# Antibody Fv variants against a DUF433 domain-containing protein

The target was a bacterial DUF433 domain-containing protein.

Target sequence: MVDWRQHFTRDPNVCHGQLCAKGTRVLITNILDSLAEGATRDEILASYPSLRVEHVEAAMCYAAELAREESILPVTDL

Starting Fv, with VH and VL each numbered sequentially: VH: QVQLVQSGAEVKKPGESVKVSCKASGYTSDYDVYHWVRQAPGQGLEWMGWIFLYSLSTQYNEKFKGRVTITADKSTSTAYMELSSLRSEDTAVYYCARRYGDDEYWGQGTTVTVSS VL: DIQMTQSPSSLSASVGDRVTITCKASQNVRDKLAWYQQKPGKAPKLLISSATYLQSGVPSRFSGSGSGTDFTLTISSLQPEDFATYFCQQNSPKSFTFGQGTKVEIK

Every structure and binding outcome here was computed, and none was measured.

## Trial 1: VL R30->H

What VL R30->H did to predicted binding, relative to the starting design, was essentially nothing. The arginine had lain against target D33 and formed salt bridges with D33 and E37, whereas histidine only hydrogen-bonded to E37. Those charge pairs apparently brought little net benefit. The edit was not kept.

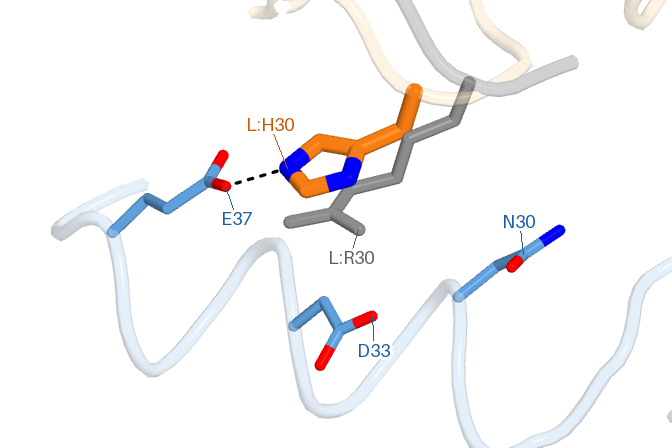
VL R30->H near target N30, D33 and E37, with the old side chain gray, the new one orange and target residues blue. In every panel, a dashed line is a polar contact in that particular model; the discussion ignores those that don't recur across predictions.

## Trial 2: VH W50->K and VL Y53->D

The short version for VH W50->K with VL Y53->D: likely far worse binding. VH W50 had covered target D42, E43 and A46, and VL Y53 had rested against target R25. The variant could not be placed reliably and was dropped. Losing broad aromatic surfaces may have outweighed any charge attraction, though neither edit could be blamed alone.

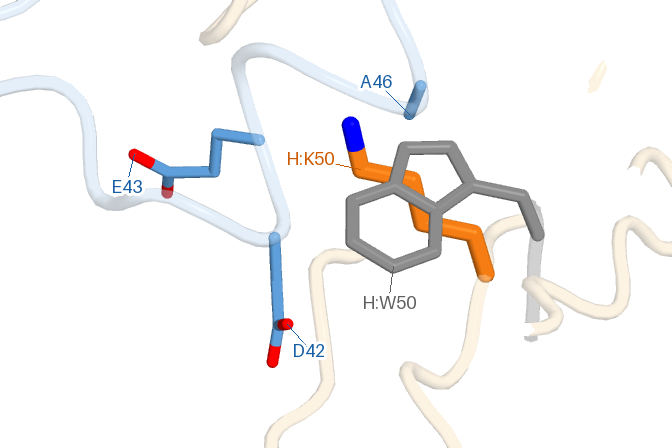
VH W50->K with target D42, E43 and A46.

## Trial 3: VH S55->I and VL Y53->F

With VH S55->I and VL Y53->F built in, the Fv was predicted to be a looser partner. Isoleucine could not supply the serine's hydrogen bond to target D42, while phenylalanine retained the ring that had met target R25 but lacked its hydroxyl. Either loss could have mattered, and the new pose was uncertain. The starting design stayed.

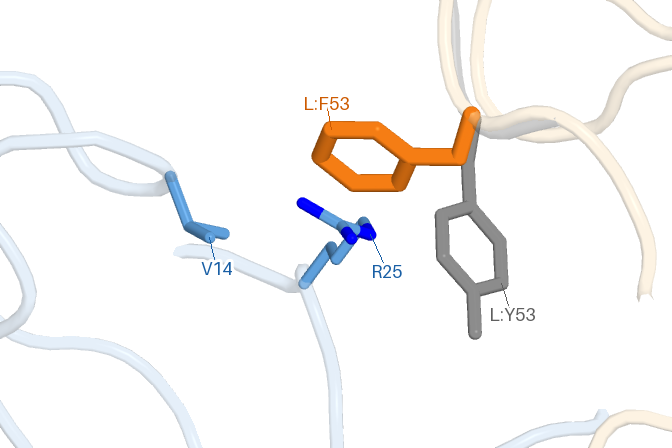
VL Y53->F, overlaid on the earlier design's pose, with target V14 and R25.

## Trial 4: VH V33->S and VL P93->Y

The effect of VH V33->S with VL P93->Y was to reduce predicted binding. VH V33 had touched target A46, and VL P93 had nestled against target A39, E43 and S47. No dependable pose emerged. Serine may have offered too little nonpolar surface, or tyrosine too much bulk, and neither was kept.

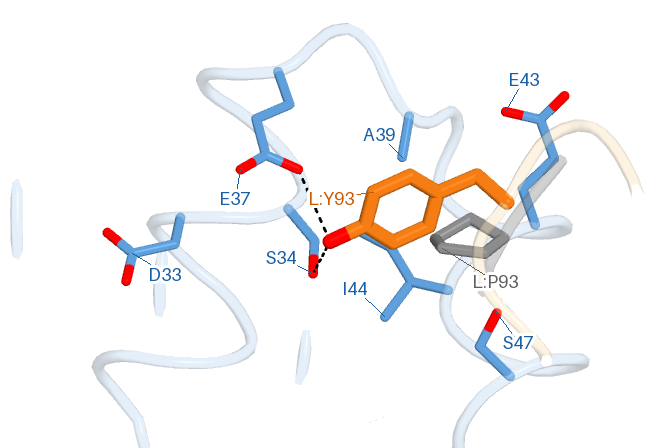
VL P93->Y with target residues including A39, E43 and S47.

## Trial 5: VH G101->D and VL N91->Q

In short, VH G101->D with VL N91->Q gave better predicted binding. The glycine had only grazed target P49 and S50, but aspartate formed a salt bridge with target R52, which also gained a hydrogen bond from VH Y100. VL Q91 preserved the backbone hydrogen bond to target S47. Elsewhere, VH S57 settled against target D42 and VL F96 left target A46.

The new charge pair was a plausible contributor, but the edits were not tested separately. Both were carried forward.

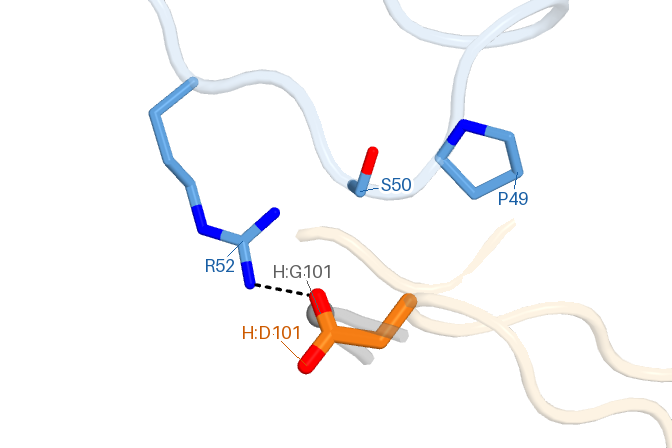
VH G101->D with target P49, S50 and R52.

## Trial 6: VH F52->N

Carrying VH F52->N, the Fv was modelled as a looser partner than the best design so far. Phenylalanine had spanned target D42 and L45, while asparagine reached only D42. Several other contacts shifted, but the simplest reading was that the target leucine needed a large nonpolar neighbour. VH F52 was retained.

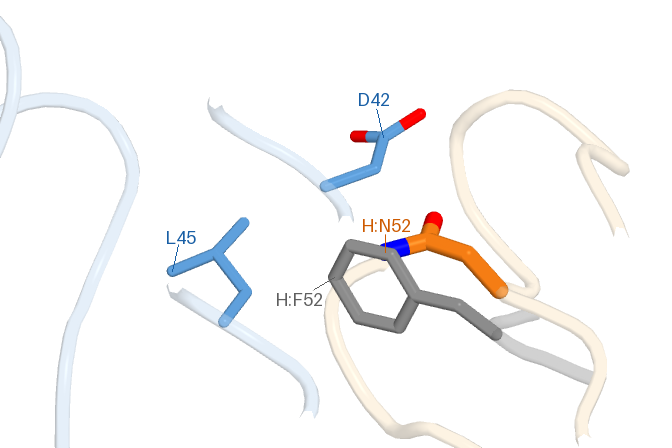
VH F52->N with target D42 and L45.

## Trial 7: VH F52->K and VL K94->N

What VH F52->K with VL K94->N did to predicted binding was reduce it sharply. The edits removed the ring lying on target D42 and L45 and the lysine paired with target E43. The variant had no trustworthy pose and was set aside. The result fitted a need for nonpolar contact at VH 52, although each edit's share was unknown.

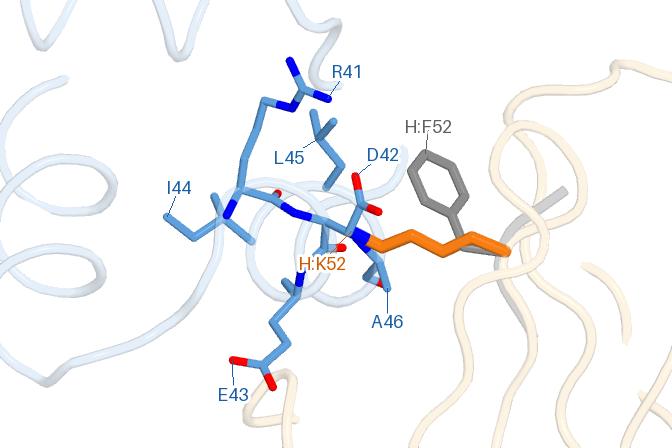
VH F52->K, overlaid on the earlier design's pose, with target R41 through A46.

## Trial 8: VH Y31->S

The short version for VH Y31->S: worse predicted binding. Tyrosine had leaned on target R52 and V53 and hydrogen-bonded to the V53 backbone. Serine merely brushed R52, probably being too short to reach across this site. The edit was discarded.

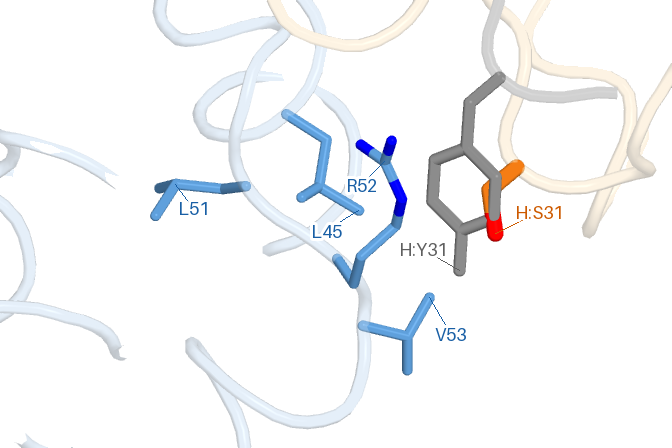
VH Y31->S with target L45, L51, R52 and V53.

## Trial 9: VH D101->Y and VL K94->Y

With VH D101->Y and VL K94->Y installed, the Fv was expected to hold the target more loosely. VH Y101 gave up the salt bridge to target R52 for glancing contacts. VL Y94 still lay against target E43 and hydrogen-bonded to the backbone of target E37 and A39, but the salt bridge to E43 was gone. The new contacts apparently did not repay the combined losses, and neither edit was kept.

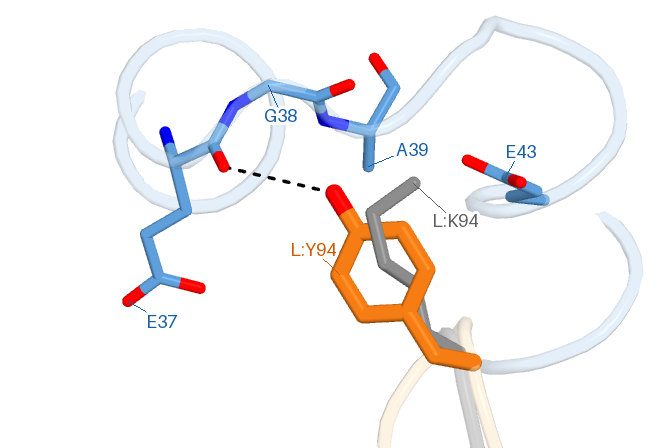
VL K94->Y with target E37, G38, A39 and E43.

## Trial 10: VH D102->S and VL R30->N

Together, VH D102->S and VL R30->N reduced predicted binding relative to the best design so far. VH D102 had only skimmed target S50, and serine found no lasting contact. VL N30 lost the arginine's salt bridges to target D33 and E37 and scarcely reached E37. Since histidine had shed those bridges harmlessly in trial 1, the contacts did not clearly explain the decline. Both edits were dropped.

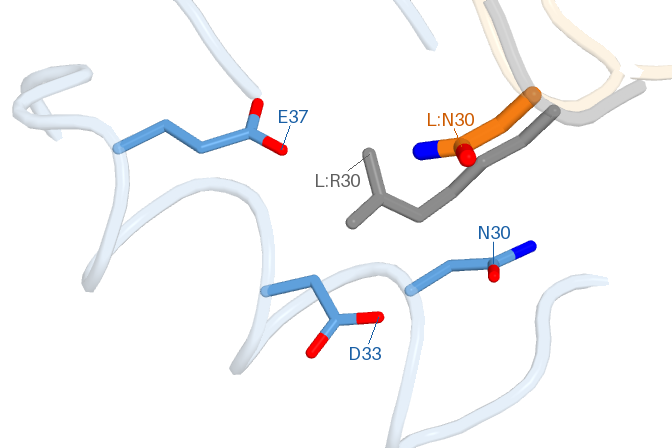
VL R30->N with target N30, D33 and E37.

## Trial 11: VH Y31->E

In brief, VH Y31->E left predicted binding about the same. Like tyrosine, glutamate lay along target R52 and V53 and hydrogen-bonded to the V53 backbone, suggesting that reach mattered more than a ring. It also sat near the like charge of target E54, while VH Y100 and D101 lost their bonds to target R52, without evident net cost. Tyrosine stayed.

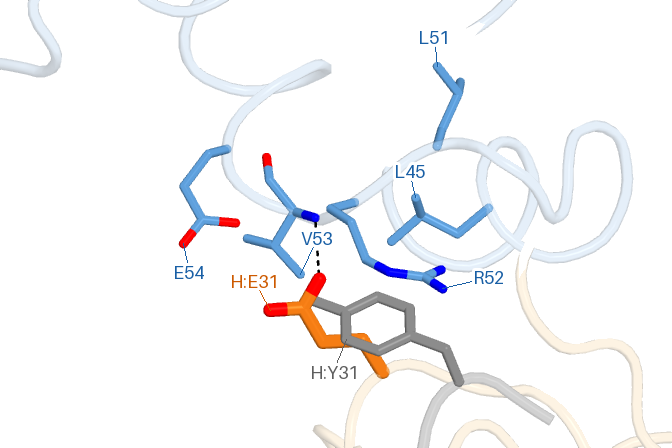
VH Y31->E with target residues including R52, V53 and E54.

## Trial 12: VL K32->M

With VL K32->M engineered in, the Fv became a tighter predicted partner. Methionine kept the contact with target Y48 but lost the hydrogen bond to target S34. VL R30 picked up S34 and let go of target D33. An uncharged, flexible side chain probably suited the tyrosine ring better than lysine, whose charge is costly to shield from water. The edit was carried forward.

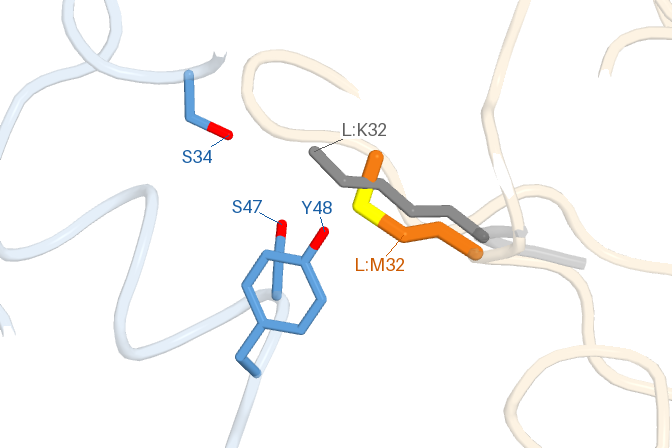
VL K32->M with target S34, S47 and Y48.

## Trial 13: VL P93->R

What VL P93->R did to computed binding, relative to the new best design so far, was weaken it. Proline had fitted against target A39, E43 and S47. Arginine kept A39 and hydrogen-bonded to the target E37 backbone, but lost E43 and S47, while VL K94 lost its bond to the target G38 backbone. The long side chain seemed a poor fit and was not kept.

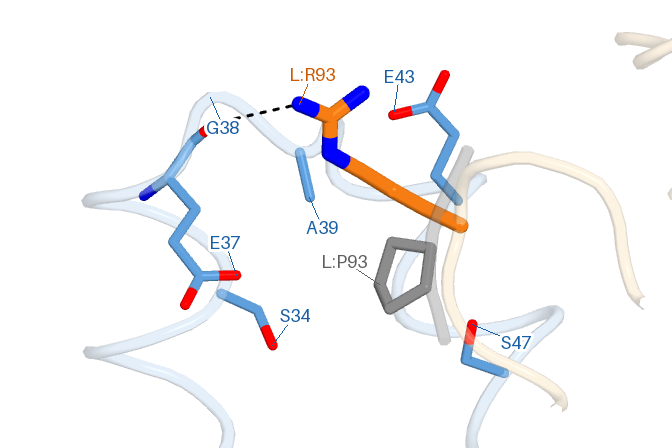
VL P93->R with target residues including E37, A39, E43 and S47.

## Trial 14: VH D102->G

The short version for VH D102->G: weaker modelled binding. In the best design so far, this aspartate formed a salt bridge with target R25, whereas glycine hardly met target P49 and S50. VH Y31 also lost its contact with target R52 and its bond to the V53 backbone. The missing charge or a more flexible CDR-H3 could have been responsible. Aspartate was retained.

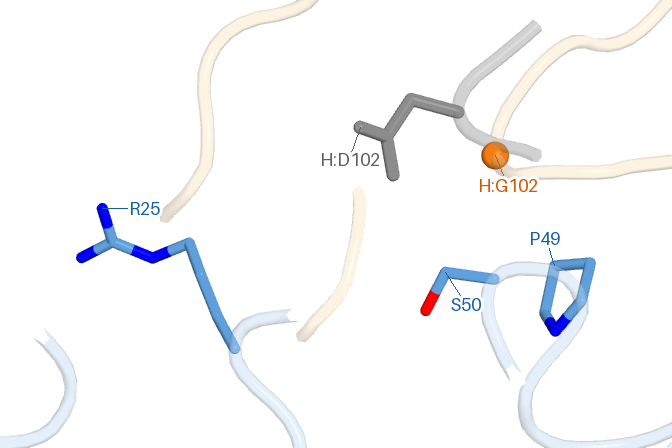
VH D102->G with target R25, P49 and S50.

## Trial 15: VL P93->N

Given VL P93->N, the Fv was predicted to be an essentially unchanged partner. Asparagine stayed against target A39 and replaced proline's packing on target E43 and S47 with hydrogen bonds to S34 and S47. VL S92 added a backbone hydrogen bond to target S47. Compact polar contacts seemed an even trade, and proline stayed.

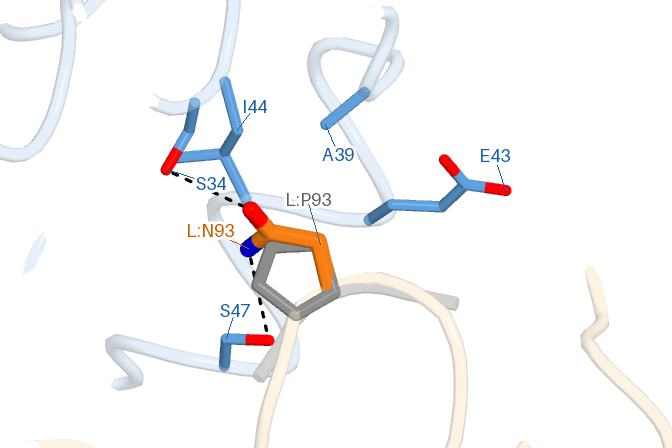
VL P93->N with target residues including S34, A39 and S47.

## Trial 16: VH S57->N

VH S57->N did essentially nothing to predicted binding. Serine had both pressed against target D42 and hydrogen-bonded to it, and asparagine preserved the hydrogen bond. A small donor facing the carboxylate appeared sufficient. The edit was not adopted.

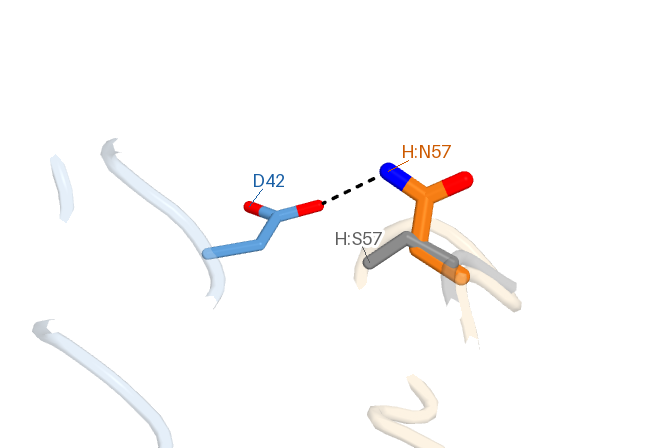
VH S57->N with target D42.

## Trial 17: VL R30->L

The short version for VL R30->L: better predicted binding. Arginine had hydrogen-bonded to target S34 and paired with target E37. Leucine instead rested on target N30, and neighbouring VL D31 gained hydrogen bonds to target N30 and Y48.

A better-seated CDR-L1 may have outweighed the losses elsewhere: VH W50 against target D42, VL F96 against target S47, and the salt bridge from VH D102 to target R25. That bridge was therefore perhaps not the whole explanation for trial 14. The edit was kept.

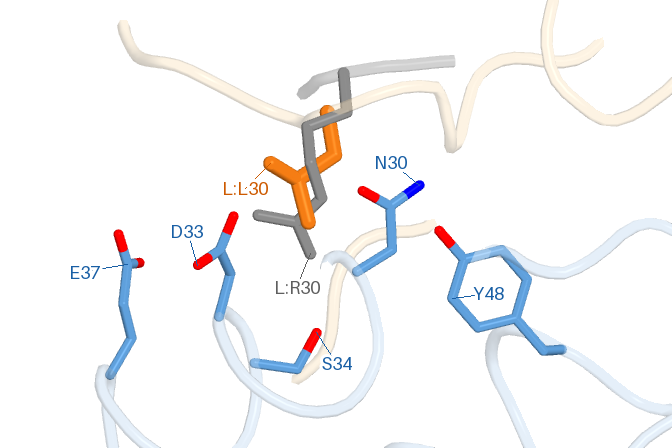
VL R30->L with target N30, D33, S34, E37 and Y48.

## The overall best design

The best design combined VH G101->D with VL R30->L, K32->M and N91->Q. It was predicted to bind far better than the start, with a confidently modelled interface.

Final sequences: VH: QVQLVQSGAEVKKPGESVKVSCKASGYTSDYDVYHWVRQAPGQGLEWMGWIFLYSLSTQYNEKFKGRVTITADKSTSTAYMELSSLRSEDTAVYYCARRYDDDEYWGQGTTVTVSS VL: DIQMTQSPSSLSASVGDRVTITCKASQNVLDMLAWYQQKPGKAPKLLISSATYLQSGVPSRFSGSGSGTDFTLTISSLQPEDFATYFCQQQSPKSFTFGQGTKVEIK

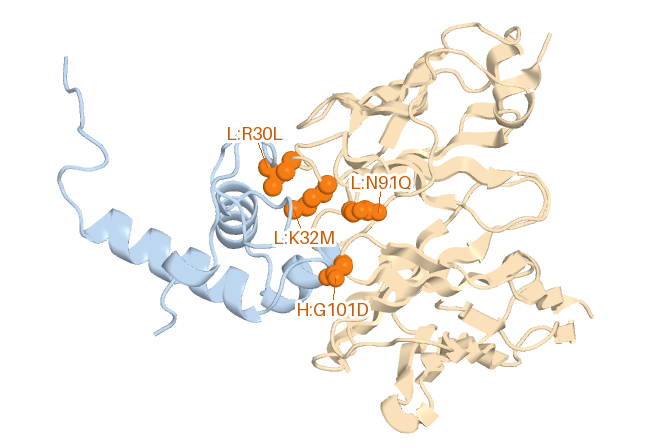
The whole final complex, with the target pale blue, the binder pale orange and side chains that differ from the start as orange spheres.

## What the target wanted from a binder

Along the target helix bearing D42, E43, L45 and A46, the predictions favored nonpolar cover edged with hydrogen bonds. Aromatic VH W50 and F52 and the smaller V33 supplied the cover, although only F52 was tested alone. VH S55, S57 and Q59 bonded to the target's acids, and asparagine served equally at VH 57.

Around target P49 to V53, they favored a far-reaching hydrogen-bonding side chain at VH 31, either tyrosine or glutamate, and an acidic CDR-H3. VH Y100 and D101 engaged target R52, though the gain with D101 was inseparable from VL Q91. Aspartate outperformed glycine at VH 102.

Near target N30 and Y48, they favored hydrophobic VL L30 and M32 flanking the hydrogen-bonding VL D31. Target S47 was met by a backbone hydrogen bond with VL Q91 and by a compact residue, proline or asparagine, at VL 93.

The predictions argued against serine at VH 31, asparagine at VH 52, glycine at VH 102 and arginine at VL 93. The steepest declines came from paired edits that included lysine in place of VH W50 or F52, so a nearby target acid was a poor reason to trade an aromatic ring for a positive charge.